Substitutions in a minibinder against a DUF1573 domain-containing protein

The target is a DUF1573 domain-containing protein from Flavobacterium sp.

Target sequence: MRIFIYFLLILITVSCKQKELNEKSVLTKENVEIVNSQGLLETNELTFNAGKIKKGTPIKHTFNFKNTGTEPVIIIEKTMSCNCTNLKSSNDTIAPQQNTSLEATIDTKDKDPGYGEATITVKTNGKRKFFLLAINFEIIN

Starting binder sequence: DRIIRLLRKYIKDDEMRYMFVFVLQRFRQENGKGDIDEDVIIDLIREAQKYPNPDEAEFFAARFLRRYARRRRSQ

Predicted starting complex, target first:
């Protein structure tokens, strides 16, 4: 009896797969297809420790990246753990051997005292597709 | 932060873990800050790990989360 339930669930997932393809085509009409690159975006810093920050003082930090590969790399999308983080990149298309920077500004006005962490993800079309960056801090009054 | 600790517990590969942080943060930005049940996140991890390529795993995870959002709204 449990085996039949598993087969039924498998059949349902196949039907959902066909429906999802139709929805994907509708949802992607604004999307731009980005081809994978042989470029390699690299950094020597994934985590910044800001130390003690007086509440209300913004935290600013710049992460630096270099394309050490042979093809251009595109930064496709950036996400953050909270909307209190503002992100600004110097260039989203990075030629071979060129640098880019990602400046993060964290608003601390509405943060409670104590330890905190802001995280940022970066998606690229290069050989390293995903980065997780972190800023650690302690809010004090 | 709780999501990152959960992901670190179940996923040892850094690139796969960073992909999951990306799709979950994007989902929260697009669908509001409603919590995702830990059981749903664990199910997502188990199913997506069947895909050895991070691109394929990301595609599956995005579709999984869209279905989850639709089910929550229709119930």
């Amino acid at each position: 009896m449990r085996i039949f339930i598993y087969f039924l669930l498998i059949l349902i997932t196949v039907s959902c797969k066909q429906k999802e393809l139709n929805e994907k085509s509708v949802l992607t009409k604004e999307n731009v297809e980005i081809v994978n690159s042989q470029g390699l975006l690299e950094t020597n810093e994934l985590t910044f420790n800001a130390g003690k920050i007086k509440k209300g003082t913004p935290i600013k930090h710049t992460f630096n990246f270099k394309n050490t590969g042979t093809e251009p790399v595109i930064i496709i999308e950036k996400t953050m753990s909270c909307n209190c983080t503002n992100l600004k990149s110097s260039n989203d298309t990075i030629a071979p051997q060129q640098n880019t920077s990602l400046e993060a500004t964290i608003d601390t006005k509405d943060k409670d005292p104590g330890y905190g962490e802001a995280t940022i993800t970066v998606k690229t079309n290069g050989k390293r597709k995903f980065f997780l960056l972190a800023i650690n801090f302690e809010i004090i009054n | 932060d709780r999501i990152i600790r959960l992901l670190r517990k179940y996923i040892k590969d850094d690139e796969m873990r960073y992909m999951f942080v990306f799709v979950l943060q994007r989902f929260r930005q697009e669908n509001g800050k409603g919590d995702i049940d830990e059981d749903v996140i664990i199910d997502l991890i188990r199913e997506a790990q069947k895909y050895p390529n991070p691109d394929e795993a990301e595609f599956f995870a995005a579709r999984f989360l869209r279905r989850y959002a639709r089910r929550r709204r229709s119930q």

All structures and binding outcomes here are predictions, with no affinity measurements behind them.

Design 1. With the starting binder as the template, what does V21A in helix 2 do?

Result: The calculation favors it, and it becomes the template. Valine packs against target T121 and L132, whereas alanine keeps only L132. Binder I4 now also reaches L132, and the repulsive approach of binder D1 to target E117 disappears, although binder Q25 loses a hydrogen bond to the backbone of target M80. The smaller side chain may let the helix settle more comfortably against the target's strands.

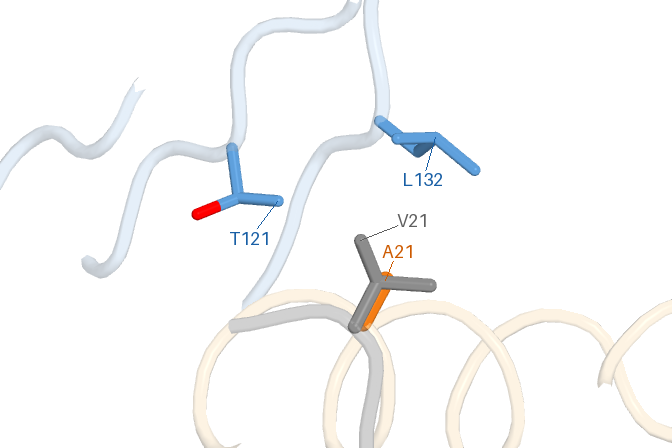
V21A beside target T121 and L132, with the old side chain gray, the new one orange and target residues blue. These views use one predicted model apiece and draw its polar contacts as dashes; the text counts only contacts that most of the models share.

Design 2. How does E15A, also in helix 2, compare with the new template?

Result: The calculation is indifferent, so the template stays. The glutamate only grazes target K127, K129 and F130, and alanine still grazes F130. Despite the nearby lysines, the negative charge seems to contribute little in this pose.

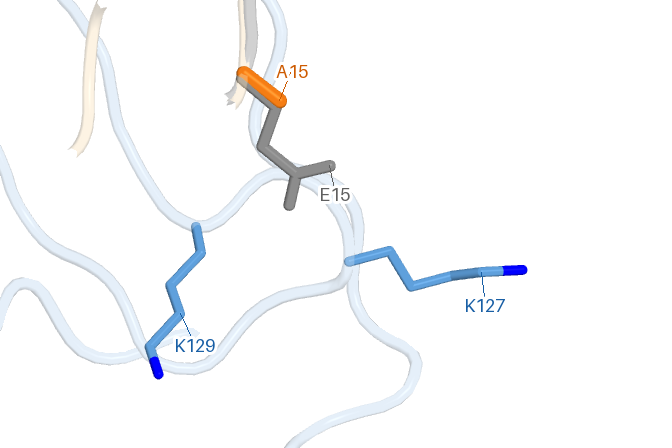
E15A with target K127 and K129.

Design 3. What happens with E15L at the same position?

Result: This substitution is disfavored. Leucine finds no lasting contact with the target. Since alanine is tolerated, losing the charge is an unlikely cause. A larger hydrophobic group may sit poorly beside a lysine-rich loop, but the contacts do not settle the matter.

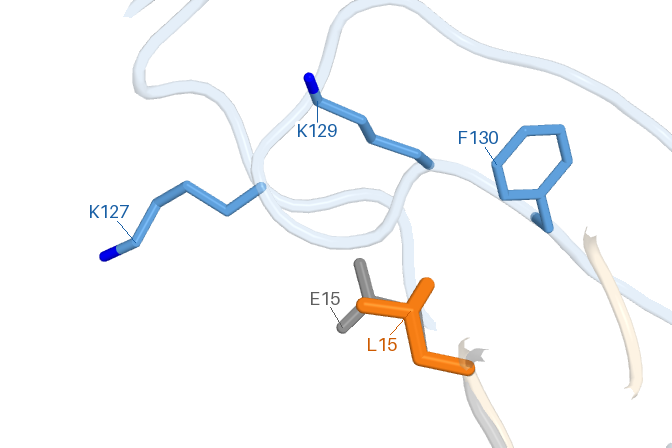
E15L with target K127, K129 and F130.

Design 4. What is the effect of R26V in helix 2?

Result: The calculation disfavors it. Arginine forms a salt bridge with target E77, while the short, uncharged valine only brushes E77 and T79. Binder F22 also loses target T79, and binder Q29 loses its hydrogen bond to the backbone of target M80. New packing between binder Q25 and target T121 apparently cannot compensate for this loosening.

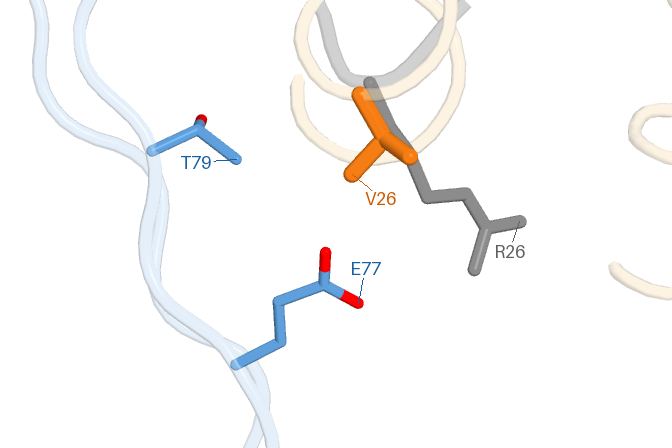
R26V with target E77 and T79.

Design 5. How does the binder respond to F22W in helix 2?

Result: It is strongly disfavored. Phenylalanine lies against target E77, T79, T121, K123 and F130. Tryptophan keeps the last three, but the pose shifts, breaking the hydrogen bonds from binder Q25 to target T79 and from binder Q29 to the backbone of target M80. The larger ring probably cannot fit without displacing the helix.

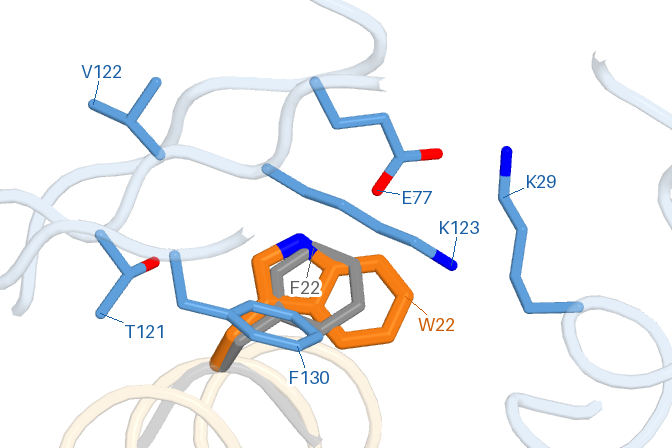
F22W with target E77, T121, K123 and F130, the old binder laid onto the new pose.

Design 6. What follows from pairing Q25D in helix 2 with D55R in helix 4?

Result: The pair is disfavored by a large margin. Glutamine hydrogen-bonds to target T79 and T119 and packs against S81, whereas the shorter aspartate merely rests on T79. At binder position 55, a salt bridge to target K129 gives way to two positive charges close together, although the arginine does hydrogen-bond to target N36 and the backbone of target E33. Both substitutions plausibly hurt, and their shares cannot be separated.

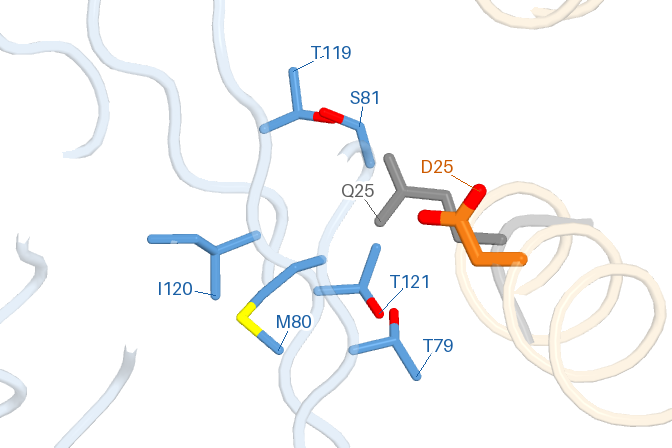
Q25D with target T79, M80, S81 and T119.

Design 7. How does M19E in helix 2 fare?

Result: The calculation strongly disfavors it. In the template, methionine packs against target F130. The variant has no reliably predicted pose, so its contacts cannot be read. A likely explanation is that a carboxylate, which prefers water, is a poor partner for an aromatic ring.

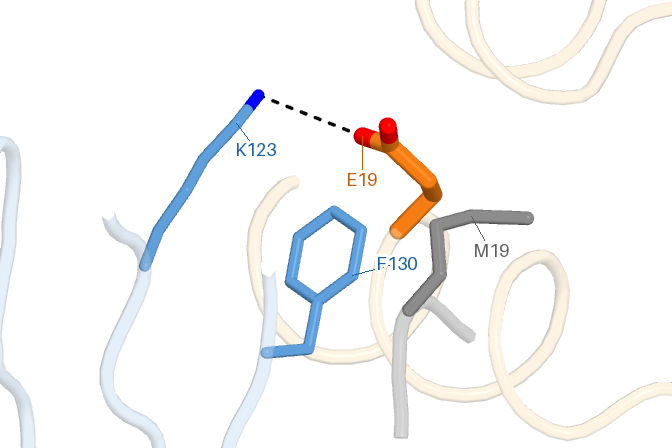
M19E with target K123 and F130.

Design 8. What does F22K do in helix 2?

Result: It is heavily disfavored. Lysine makes a salt bridge to target E77 and a hydrogen bond to T79, and still touches T121, but it gives up K123 and F130. The pose shifts: binder I4 gains contacts with target E117 and A134, while binder Y18 loses target F131 and L132, and binder M19 loses F130. Taken with the tryptophan result, this suggests that the site needs phenylalanine's particular size and shape, which new polar bonds do not replace.

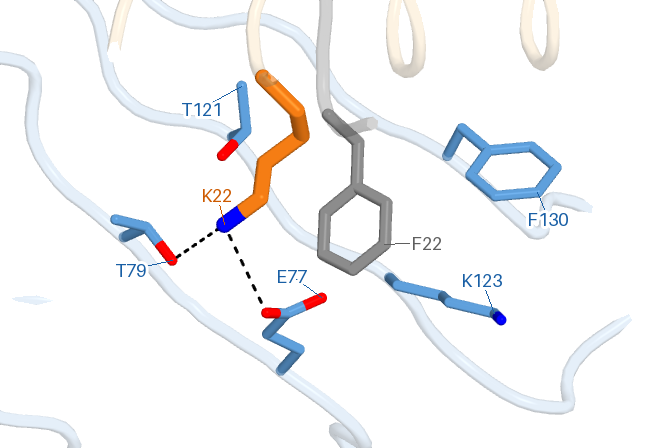
F22K with target E77, T79, T121, K123 and F130.

Design 9. What comes of Q25K in helix 2 together with E58L in helix 4?

Result: The calculation strongly disfavors the combination and cannot place the binder with confidence. In the template, binder Q25 bonds to two target threonines, and binder E58 forms a salt bridge with target K123 while packing on F130. Lysine cannot accept hydrogen bonds as an amide does, and leucine cannot form a salt bridge. Either change could be responsible.

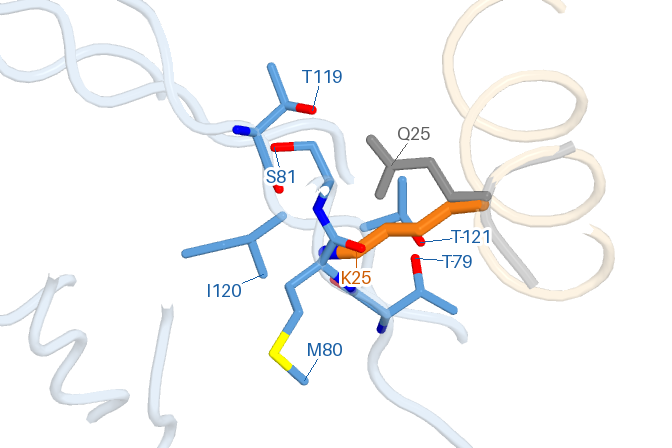
Q25K with target T79, S81 and T119, the variant laid onto the earlier design's pose.

Design 10. How do the neighboring helix 2 substitutions Q25H and R26W perform together?

Result: They are disfavored. Histidine stays against target S81 but makes neither threonine hydrogen bond. Tryptophan packs on target T28, E77 and T79, at the price of the salt bridge. Binder R28 and K33 pick up contacts with target S81 and N83, while binder Y18 loses target F131 and binder A21 loses target L132. The new packing seems a poor trade for the specific polar pairs, though neither substitution is isolated.

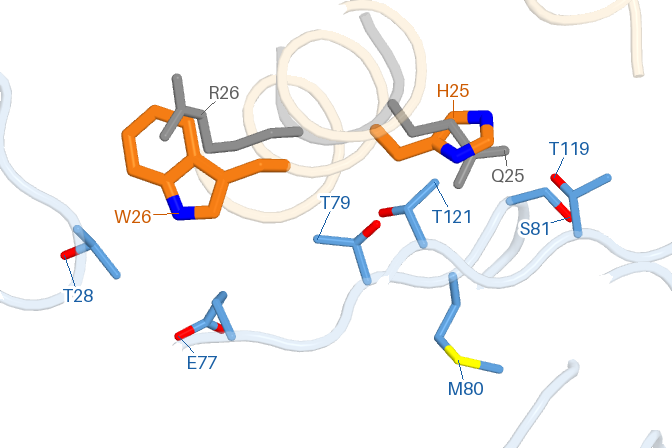
Q25H and R26W with target T28, E77, T79, S81 and T119.

Design 11. Turning to helix 1, what is the effect of I4K?

Result: The calculation disfavors it. Isoleucine packs against target T119 and L132. Lysine leaves both to form a salt bridge with target E117, and binder Y18 loses target F131. An exposed ion pair competes with water and is probably worth less here than the hydrophobic packing it replaces.

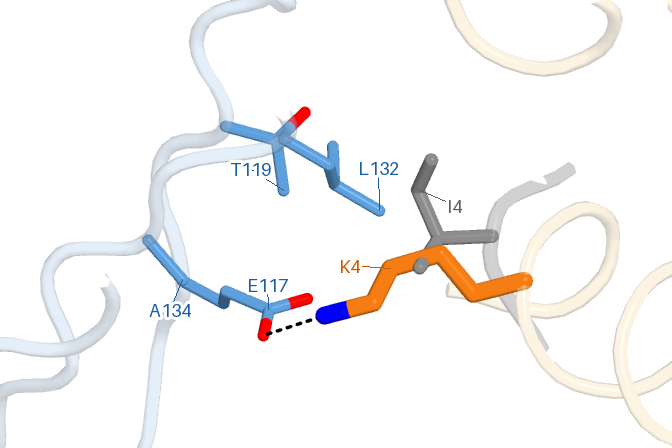
I4K with target E117, T119, L132 and A134.

Design 12. What happens with Q25A alone in helix 2?

Result: It is disfavored. Alanine cannot hydrogen-bond to target T79 or T119, loses S81 and only skims T121. Binder F22 also loses T79, and binder Q29 loses its bond to the backbone of target M80. This single substitution supports a role for the glutamine itself, whose length and amide group appear suited to bridging the threonines on two strands.

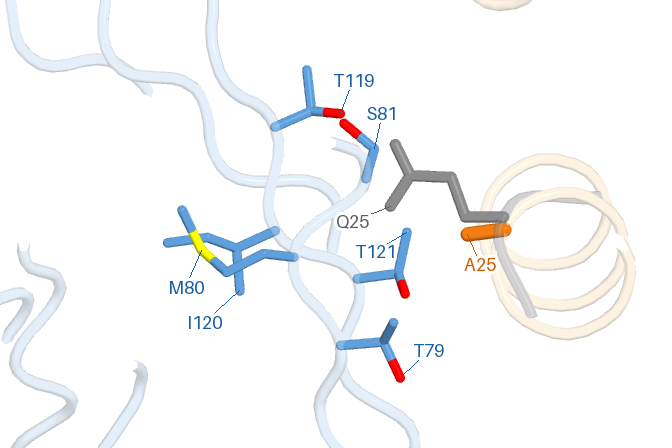
Q25A with target T79, S81, T119 and T121.

Design 13. How do R8K in helix 1 and E58D in helix 4 compare with the template?

Result: The calculation disfavors them strongly, even though both preserve charge. Arginine forms a salt bridge with target E117, whereas lysine has no persistent contact. Aspartate retains both the salt bridge to target K123 and the packing on F130. The lost E117 pairing is the visible difference, but the shorter acid may also be less well placed, and the contacts do not fully explain so large a drop.

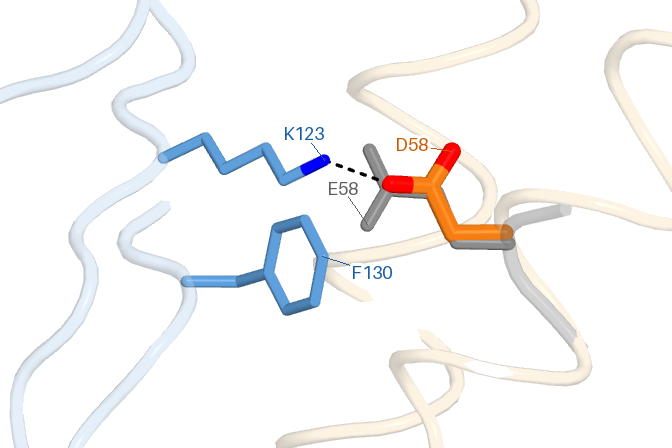
E58D with target K123 and F130, the old binder laid onto the new pose.

Design 14. What is the outcome of F22L in helix 2 with E58N in helix 4?

Result: This design is strongly disfavored, and no dependable pose emerges. Leucine is hydrophobic but lacks the flat ring that spans target E77, T79, T121, K123 and F130. Asparagine lacks the charge that pairs with K123. The outcome agrees with the other replacements of binder F22, but cannot be assigned to that position alone.

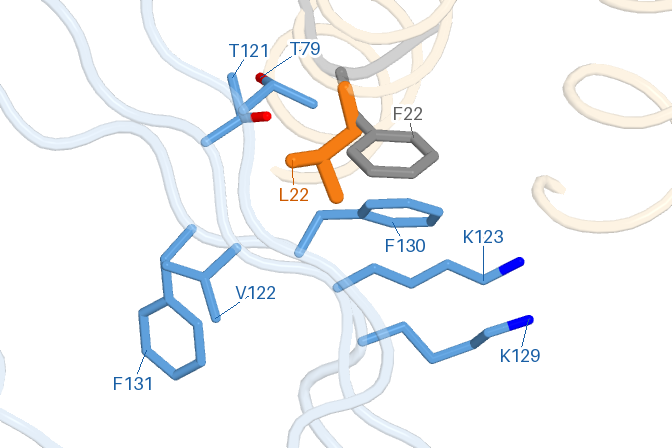
F22L with target T79, T121, K123 and F130, the variant laid onto the earlier design's pose.

Design 15. What do Y18A in helix 2 and P54I in helix 4 do together?

Result: The calculation favors the pair, and this design becomes the template, with V21A retained. Alanine touches the same target residues as tyrosine, F130, F131 and L132, and isoleucine packs on F130 where proline had no stable contact. The pose shifts, letting binder E15 pack against target R128 and F130 and hydrogen-bond to the backbone of K129. Binder I4 loses target L132 and binder Q29 loses target T79, while binder E30 no longer sits near the like charge of target E77.

Removing the bulky ring may let helix 2 approach the strand more closely while isoleucine covers more of F130. Neither substitution is tested alone, so the gain belongs to the pair.

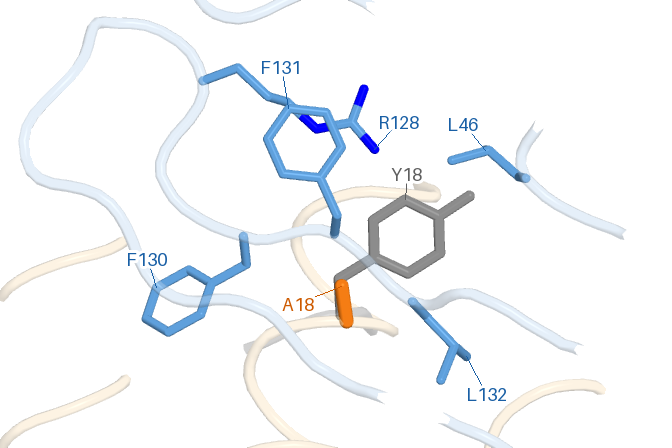
Y18A with target L46, R128, F130, F131 and L132.

Design 16. On this template, what is the effect of R17L in helix 2 with R70E in helix 4?

Result: They are neither favored nor disfavored, and are not kept. Leucine packs against target L132 just as arginine does, suggesting that this contact needs only a hydrocarbon surface. Binder position 70 makes no sustained target contact with either charge.

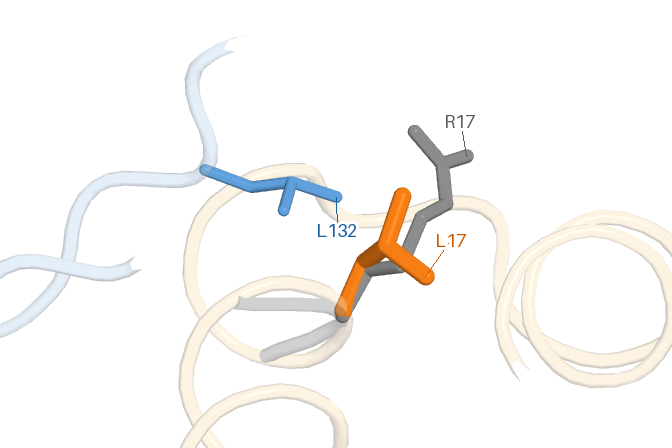
R17L with target L132, the old binder laid onto the new pose.

Design 17. How does F59R in helix 4 fare?

Result: The calculation shows no real preference, and the template stands. Neither side chain holds a contact with the target, which probably explains why such a large chemical change matters so little right beside binder E58.

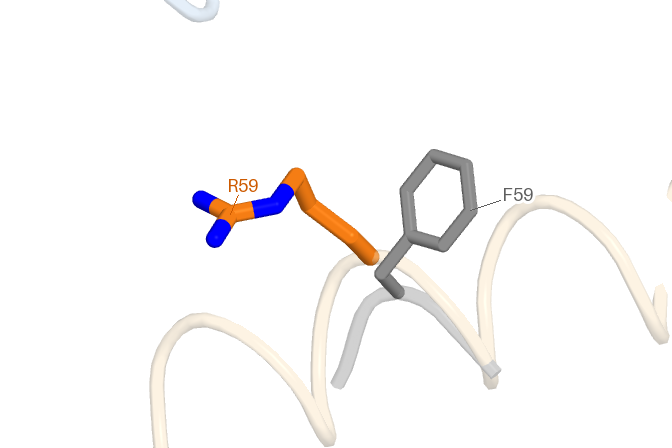
F59R, with no target residue close enough to be drawn.

Design 18. What does G34M do in a loop of the binder?

Result: The design comes out about level with the template and is not adopted. Neither glycine nor methionine engages the target steadily. Binder Q25 regains its hydrogen bond to the backbone of target M80, with no clear predicted benefit.

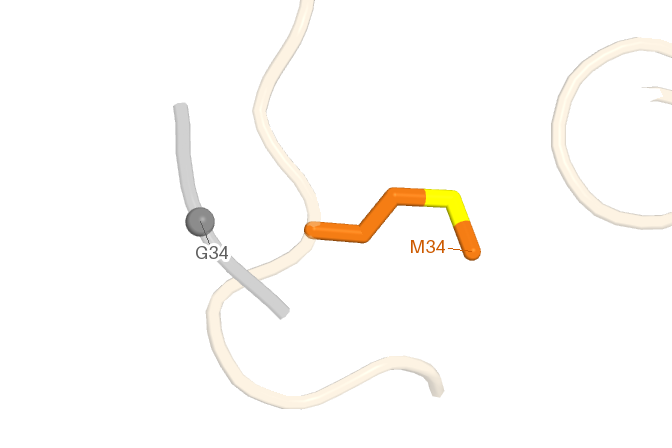
G34M, with the old binder laid onto the new pose and no target residue close enough to be drawn.

The best design overall is design 15, carrying Y18A, V21A and P54I. The calculation strongly favors it over the starting binder and predicts its interface with confidence.

Final binder sequence: DRIIRLLRKYIKDDEMRAMFAFVLQRFRQENGKGDIDEDVIIDLIREAQKYPNIDEAEFFAARFLRRYARRRRSQ

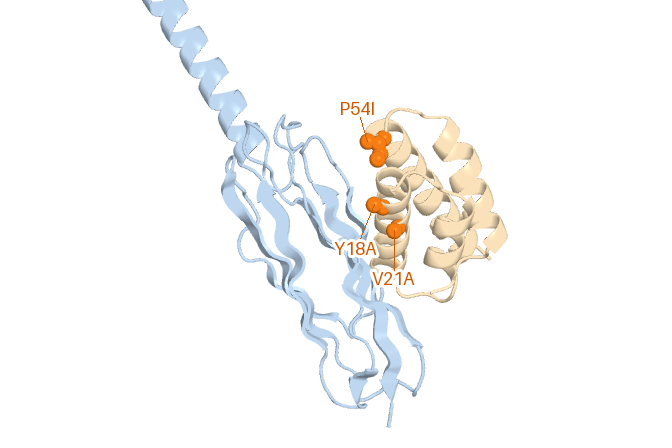
The whole final complex, with the target pale blue, the binder pale orange and the side chains that differ from the start as orange spheres.

The predictions favor a binder that lays helix 2 across the target's strands and surrounds target F130. Binder F22 is central, and M19 and I54 supply further nonpolar packing on that ring. Small side chains suit binder positions 21 and 18, near target L132, although alanine at 18 is supported only together with I54. Binder position 4 prefers isoleucine to lysine against target T119.

Around this core, the predictions favor keeping binder Q25 between target T79 and T119, and binder R26 paired with target E77. The salt bridges from binder R8 to target E117, D55 to target K129 and E58 to target K123 also look worth keeping, though the evidence comes only from paired substitutions. Binder positions 17, 34, 59 and 70 tolerate the changes tried. The calculation argues against a larger ring or a lysine at binder position 22, an acid at 19 and leucine at 15, and more generally against gaining a salt bridge at the expense of hydrophobic packing that already fits.